The target is ACR (COG1399) from Prevotellaceae.

Target sequence: MRDLKPFKIDLKALTDQVATYEFKLDDAYFEAIEAPDIQKGNLSVALSIRRIAGSFELSFHIQGFVIVTCDLCLDEMQQPIDTENKLMAKFGEEYSDDDDLIVVPEREGVLDISWFIYEFIDLSVPIKHVHAPGKCNAEMTKKLQELSATRSSLEDGEEAVNPRWAGLEKLKTIIKD

Starting minibinder sequence: MKEEYLKELIEAYRIYRKRGYLNNPIFAYEFLERFKYALQQPDISPEARKIIRKFYRELLRRYGSKLRKFREIGKKLSQ

The predicted pose of the binder on its target:
């Protein structure tokens, strides 16, 4: 889906106690929102919006897969997605999405859910994602072994900041002074 | 996850944002990865989770196009 207009829900126009929506997400969706990390996938989104005492409960069920980098061989892999998430929304004066309670300006009454869907997908991807045993790209695996370094070995068992993040740790001494 | 680490991460983000350092996609990406990790941990306090989720949303929406361009350049150079 290349047009994000369908993700803009007019909450003021909802008349039923429950409204339901279905979306199909492909690479065009990720391109259209300019997604920073996940850029490819094929997913279905089932959304129900239930009116509750002056608020709206949005329930999402997102199923399919996205394309990510295998942490062992660095080649692409399909990451299955099956996640359920809820948001609460209400009308107010100024837009706010600082928490799971979304405030929508009543004069327009429109909630754009496109970025919330991305967040739910992104946060459902495991921190470590690897191919099933024996499914890694053999050529990539060989190259990484020759370099004597793997991404997963640098991340495993670390409590302390690795060299990439050292600058963030040093900030605690400067900031607190 | 240690509470002291989360406090320092939160404060570091505020300073980097205030000083304009998040316009550098390397710094924005490093914070994004740390926020995603923290939000997936079951033992993070509700207070820390709320702040980190707010910052995660800010990174995605405010800096997302820069992060996307940065990753696209990296993919081309690695091919």
């Amino acid at each position: 889906m290349r047009d994000l207009k369908p993700f803009k829900i007019d909450l003021k126009a909802l008349t039923d106690q429950v409204a339901t929506y279905e979306f199909k997400l492909d690479d065009a969706y990720f391109e259209a929102i300019e997604a920073p990390d996940i850029q490819k996938g094929n997913l279905s989104v089932a959304l129900s919006i239930r009116r509750i005492a002056g608020s709206f409960e949005l329930s999402f069920h997102i199923q399919g897969f996205v394309i990510v980098t295998c942490d062992l061989c660095l080649d692409e892999m399909q990451q299955p997605i099956d996640t359920e998430n809820k948001l609460m929304a209400k009308f107010g004066e100024e837009y706010s999405d600082d928490d799971d309670l979304i405030v929508v300006p009543e004069r327009e009454g429109v909630l754009d859910i496109s970025w919330f869907i991305y967040e739910f997908i992104d946060l459902s991807v495991p921190i470590k994602h690897v191919h099933a045993p024996g499914k890694c790209n053999a050529e990539m695996t060989k190259k990484l072994q020759e370099l004597s370094a793997t991404r997963s070995s640098l991340e495993d068992g670390e409590e302390a900041v690795n060299p990439r993040w050292a600058g963030l740790e040093k900030l605690k001494t400067i900031i607190k002074d | 996850m240690k509470e002291e680490y989360l406090k320092e991460l939160i404060e570091a983000y505020r300073i980097y944002r205030k000083r304009g350092y998040l316009n550098n996609p390397i710094f924005a990406y490093e914070f994004l990865e740390r926020f995603k990790y923290a939000l997936q941990q079951p033992d993070i306090s509700p207070e820390a989770r709320k702040i980190i989720r707010k910052f995660y949303r800010e990174l995605l929406r405010r800096y997302g196009s820069k992060l996307r361009k940065f990753r696209e350049i990296g993919k081309k150079l690695s091919q």

Every structure here, and every gain, loss or tie in affinity, is a computed estimate rather than a measurement.

## Variant 1: K2S

K2S scores about the same as the starting design. Binder position 2 lies in the N-terminal loop, where neither lysine nor serine keeps a lasting contact with the target. Elsewhere, binder Arg34 gains a hydrogen bond to the backbone of target Arg164, without evident benefit. The starting sequence remains the working design.

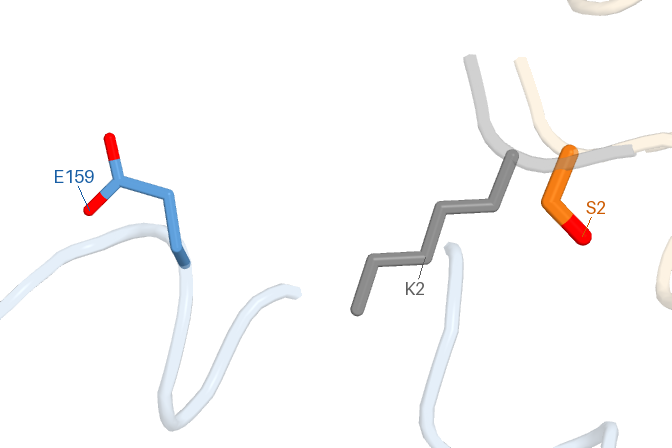
K2S near target Glu159, with the old side chain gray, the new one orange and target residues blue. In every panel, a dashed line is a polar contact in that particular model; the text goes by what most predictions agree on, which may be fewer bonds.

## Variant 2: R53L

R53L, in helix 3, is expected to leave affinity essentially unchanged. The arginine's salt bridge to target Asp100 gives way to leucine resting against target Asp99. Binder Arg49 now pairs with Asp100, which may make up for the lost charge. The substitution is not kept.

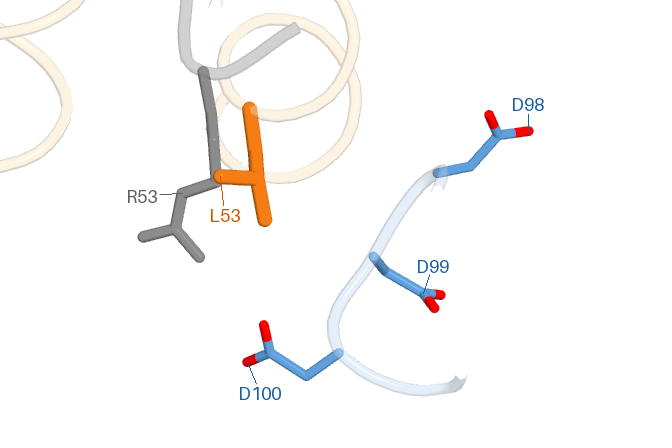
R53L beside target Asp98, Asp99 and Asp100.

## Variant 3: E8Q/R34E/K75R

E8Q/R34E/K75R scores level with the working design and is set aside. Binder position 8, in helix 1, only grazes target Lys172 either way. In helix 2, Arg34 lies against target Leu168, whereas Glu34 lies against target Trp165. In helix 3, Arg75 trades the lysine's faint contact with target Gln39 for a salt bridge to target Glu76. Binder Leu60 and Arg61 both lose hold of target Glu119, so gains and losses may cancel.

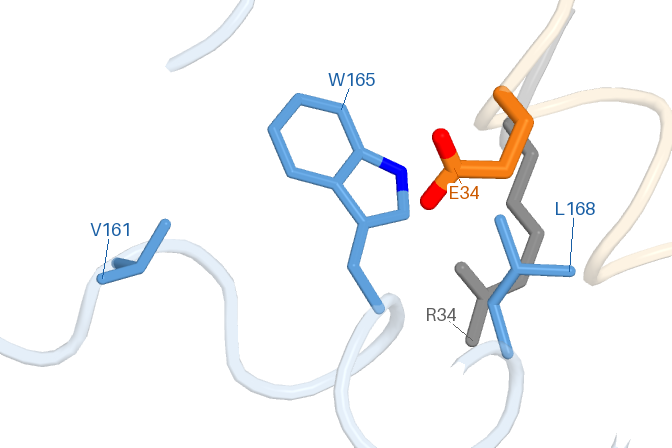
R34E with target Val161, Trp165 and Leu168.

## Variant 4: R68Y

R68Y is expected to enhance affinity, and it enters the working design. From helix 3, the arginine hydrogen-bonds to the backbone of target Phe30 and Ala35 and packs against target Glu34, Ala35 and Gln39. Tyrosine keeps the packing without those bonds. A plausible reading is that a rigid ring covers this surface at less cost than a long, flexible, charged chain. Binder Arg34 and Arg71 also gain hydrogen bonds to the backbone of target Pro163 and Pro36, respectively, which may contribute.

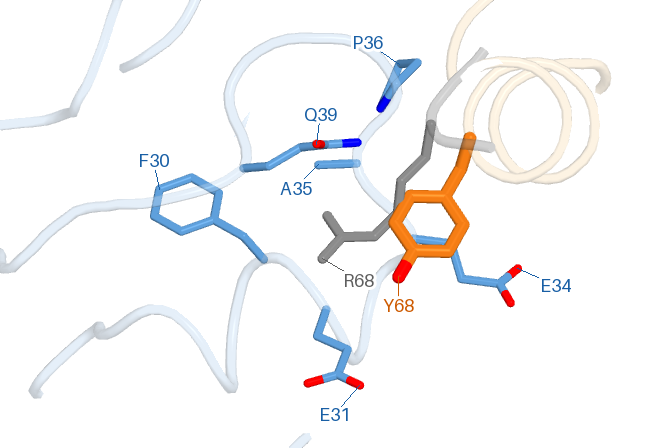
R68Y among target Phe30, Glu31, Glu34, Ala35, Pro36 and Gln39.

## Variant 5: Y5F

With Y5F, predicted affinity holds steady. Binder Tyr5, in helix 1, hydrogen-bonds to the backbone of target Arg164 and leans on target Trp165 and Leu168. Phenylalanine lacks the hydroxyl and retains only the Trp165 contact, while binder Glu8 comes near the like-charged target Glu169. The hydrogen bond appears dispensable, but the working design keeps its tyrosine.

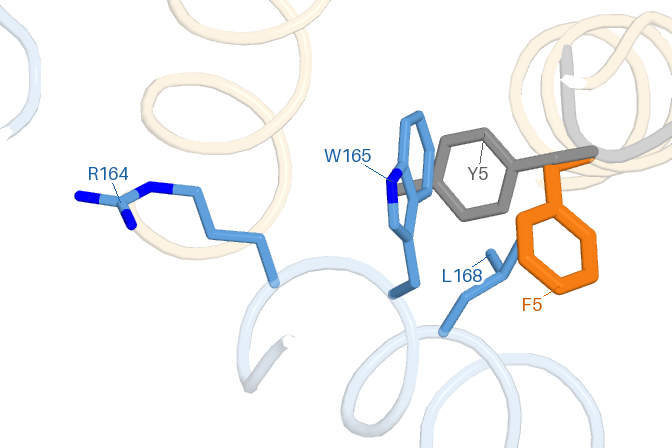
Y5F next to target Arg164, Trp165 and Leu168.

## Variant 6: Y5F/Y16F/R53L

Y5F/Y16F/R53L scores on a par with the working design and is not carried forward. Binder Phe5 again touches only target Trp165. Further along helix 1, Phe16 loses the tyrosine's hydrogen bond to the backbone of target Leu171 but still covers target Leu171, Ile174 and Ile175, suggesting that the ring is what this hydrophobic patch needs. Binder Leu53 hardly reaches target Asp100 and Glu119, and binder Arg49 again takes over the salt bridge to Asp100.

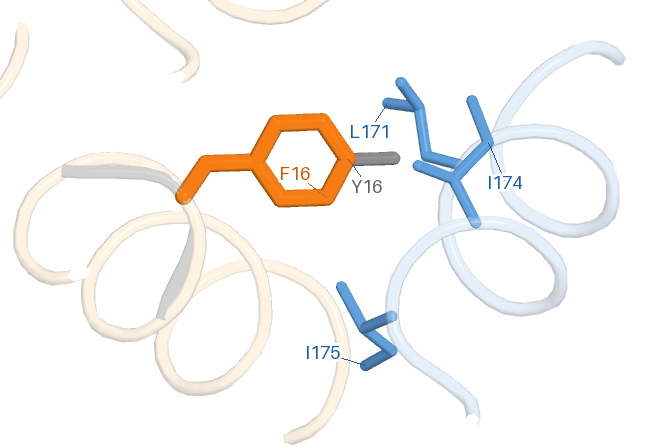
Y16F against target Leu171, Ile174 and Ile175.

## Variant 7: Y5F/Y16F/R34N

Y5F/Y16F/R34N makes no appreciable difference to expected affinity. Both binder phenylalanines preserve the tyrosines' packing while shedding their hydrogen bonds. Binder Arg34 bonds to the backbone of target Pro163 and Arg164 and touches target Arg164 and Gly167, whereas asparagine simply rests on Arg164. The contacts do not explain why these losses are tolerated. The working design stays as it is.

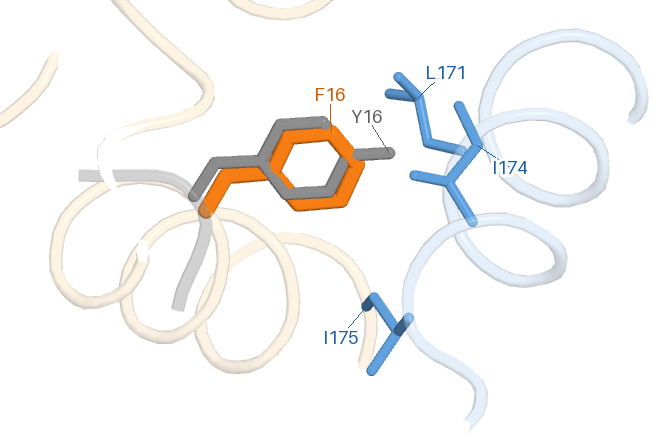
Y16F with target Leu171, Ile174 and Ile175.

## Variant 8: R57N

R57N is expected to reduce affinity, so the arginine stays. Binder Arg57, in helix 3, reaches into an acidic part of the target, bonding to the backbone of Asp97 and Asp99, lying against Phe116 and forming a salt bridge with Glu119. The short, neutral asparagine manages only a hydrogen bond to target Trp115. The binder shifts on the target, and its Tyr29 and Arg34 lose bonds to the target backbone. A new salt bridge from binder Arg49 to target Asp99 does not rescue it. Arginine's reach and charge probably help fix the whole binding arrangement.

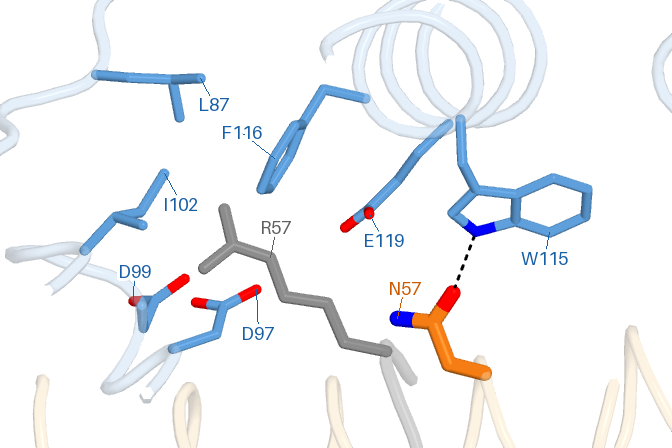
R57N amid target Leu87, Asp97, Asp99, Ile102, Trp115, Phe116 and Glu119.

## Variant 9: M1L/Y37L/R71Y

M1L/Y37L/R71Y scores below the working design and is dropped. Binder position 1 has no lasting target contact in either form. In helix 2, Leu37 keeps the tyrosine's contact with target Ile127 but loses target Arg164 and Trp165. In helix 3, Arg71 forms a salt bridge with target Asp37 and bonds to the backbone of target Pro36 and Asp37, all of which Tyr71 exchanges for a hydrogen bond to target Thr69. Either the smaller side chain at 37 or the missing charge at 71 could be responsible.

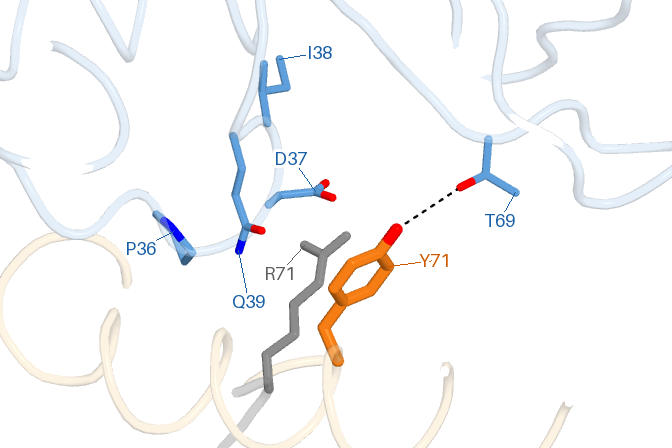
R71Y near target Pro36, Asp37, Ile38, Gln39 and Thr69.

## Variant 10: Y29D/F31M/Y37F

Under Y29D/F31M/Y37F, all in helix 2, predicted affinity falls. Binder Tyr29 sits on target Pro36 and bonds to its backbone, while aspartate makes no stable contact. Binder Met31 only brushes target Leu171, where phenylalanine packs, and binder Phe37 keeps target Ile127 and Trp165 but loses Arg164. Thinner aromatic packing along this helix is a likely cause, although no single substitution can be blamed. None is retained.

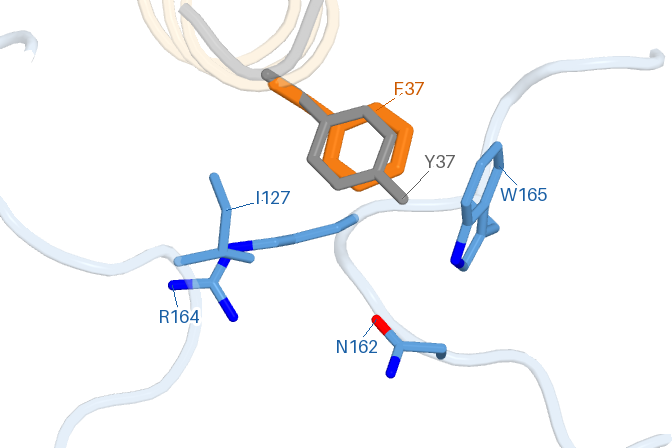
Y37F with target Ile127, Asn162, Arg164 and Trp165.

## Variant 11: R34D/Y37W/R71Q

R34D/Y37W/R71Q is expected to reduce affinity and is discarded. Binder Asp34 gains a salt bridge to target Arg164 but forfeits the arginine's bonds to the target backbone. Binder Trp37 touches the same target residues as tyrosine. Binder Gln71 still bonds to the backbone of target Pro36 but loses target Asp37, and helix 1 loosens its hold on target Ile175. This variant and variant 9 both remove the salt bridge from binder position 71, which hints that it matters, though both also alter binder Tyr37.

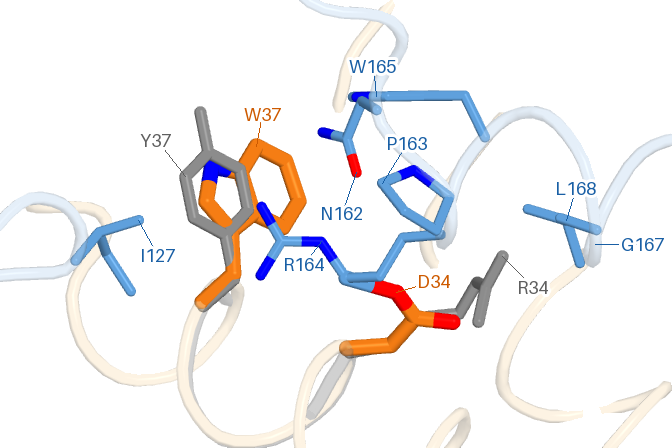
Y37W and R34D among target Ile127, Asn162, Pro163, Arg164, Trp165, Gly167 and Leu168.

## Variant 12: R19K/F27L/E72F

R19K/F27L/E72F scores below the working design, which is left unchanged. Binder Arg19, in helix 1, bonds to the backbone of target Ile175, and Phe27, in helix 2, rests on target Ile174. Neither replacement maintains a contact. In helix 3, Phe72 loses even the glutamate's slight touch on target Gln39. The binder also moves on the target, possibly because it has lost anchorage near the target's C-terminus, but the substitutions are not tested separately.

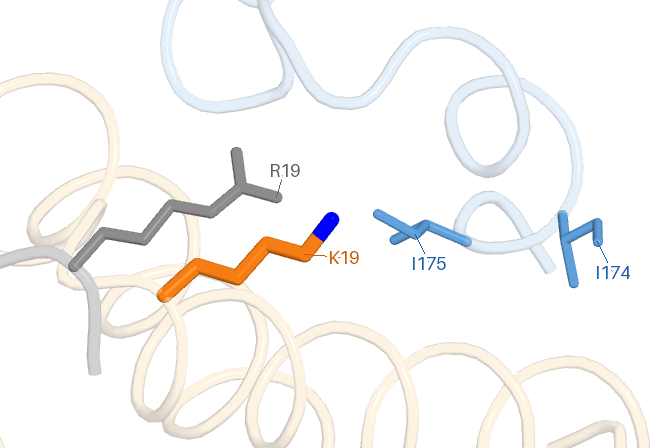
R19K beside target Ile174 and Ile175.

## Variant 13: Y16F/L60N/E72N

Y16F/L60N/E72N scores above the working design and replaces it. Binder Phe16 gives up a hydrogen bond but keeps its packing on target Leu171, Ile174 and Ile175. In helix 3, Asn60 retains the leucine's contacts with target Pro36 and Trp115 while losing Tyr118, and Asn72 skims target Gln39 as the glutamate does.

These local changes do not explain the gain. It may come from adjustments elsewhere, as binder Glu30 forms a salt bridge with target Lys170, binder Arg34 settles onto target Trp165, and binder Tyr5 moves its packing from Trp165 to target Ala166. Y16F also appears in two neutral variants, and the credit here belongs to the combination.

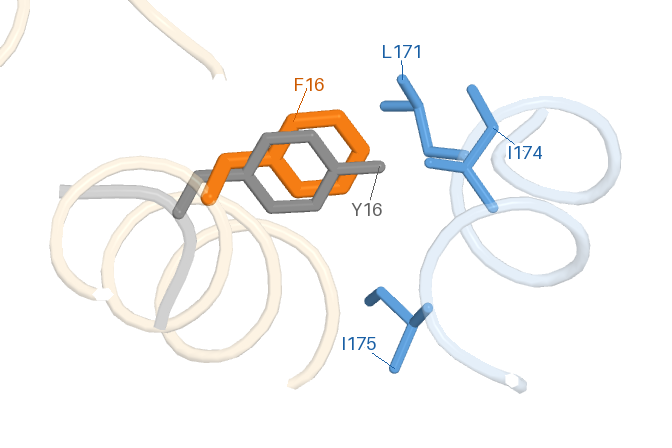
Y16F facing target Leu171, Ile174 and Ile175.

## Variant 14: R34S

R34S is expected to reduce affinity and is not adopted. In the working design, binder Arg34 now bonds to the backbone of target Arg164 and Gly167 and lies across target Trp165 and Leu171. Serine scarcely reaches Arg164, and the salt bridge between binder Glu30 and target Lys170 disappears too. Glutamate and asparagine are tolerated here in earlier combinations, so arginine is not always required. Serine may be too small to preserve the packing, or arginine may matter more in this background.

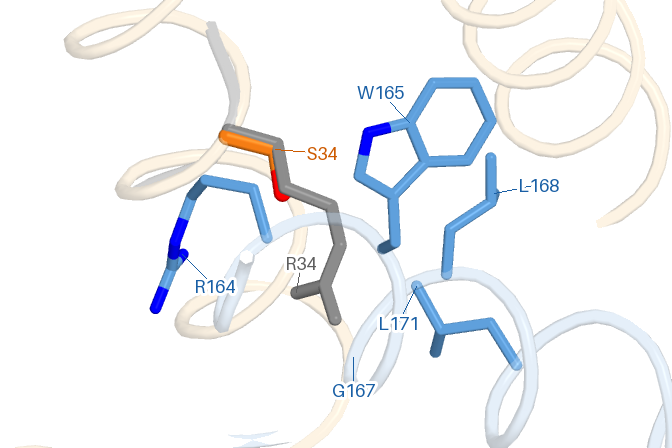
R34S with target Arg164, Trp165, Gly167, Leu168 and Leu171.

## Variant 15: F27Y

F27Y leaves expected affinity about where it is, and phenylalanine stays. Either ring at binder position 27 rests on target Ile174, and the added hydroxyl finds no hydrogen-bond partner on the target. Elsewhere, binder Tyr68 gains a contact with target Glu31, while binder Lys50 loses its salt bridge to target Asp99.

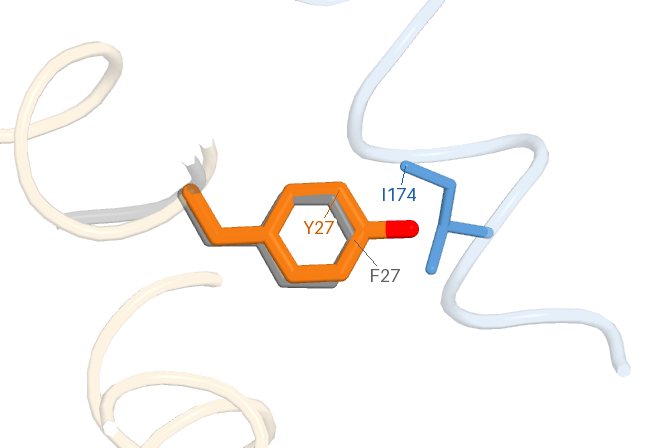
F27Y against target Ile174.

## What the predictions favor

The best design overall is variant 13, which carries Y16F/L60N/R68Y/E72N relative to the start. It scores above the starting design, and its interface is predicted with confidence.

Final sequence: MKEEYLKELIEAYRIFRKRGYLNNPIFAYEFLERFKYALQQPDISPEARKIIRKFYRELNRRYGSKLYKFRNIGKKLSQ

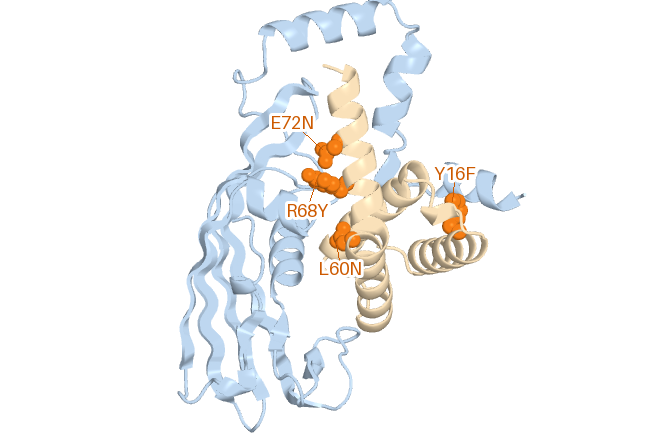
The whole final complex, with the target pale blue, the binder pale orange and the side chains that differ from the start as orange spheres.

The predictions favor long, positively charged side chains facing the target's acidic surface. Binder Arg57, paired with target Glu119, has the most direct support. Around it, binder Arg61 pairs with target Asp97 and Glu119, binder Lys36 with target Asp37 and Asp122, and binder Arg71 with target Asp37.

They also favor aromatic rings where the target offers a surface to pack on. Binder Phe16, Phe27 and Phe31 cover the patch formed by target Leu171, Ile174 and Ile175. Binder Tyr37 lies on target Ile127 and Trp165, and binder Tyr29 on target Pro36. Against target Glu34, Ala35 and Gln39, tyrosine is preferred to arginine at binder position 68, so an acidic neighbor does not always call for a positive charge.

The hydroxyl appears optional at binder positions 5, 16 and 27, positions 2 and 53 tolerate the changes tried, and asparagines at 60 and 72 are favored in combination with Phe16. The predictions argue directly against shortening binder Arg57 to asparagine or Arg34 to serine. More tentatively, because the evidence comes from combined substitutions, they argue against replacing binder Arg19 or Arg71, or removing the rings at binder positions 27, 29, 31 and 37.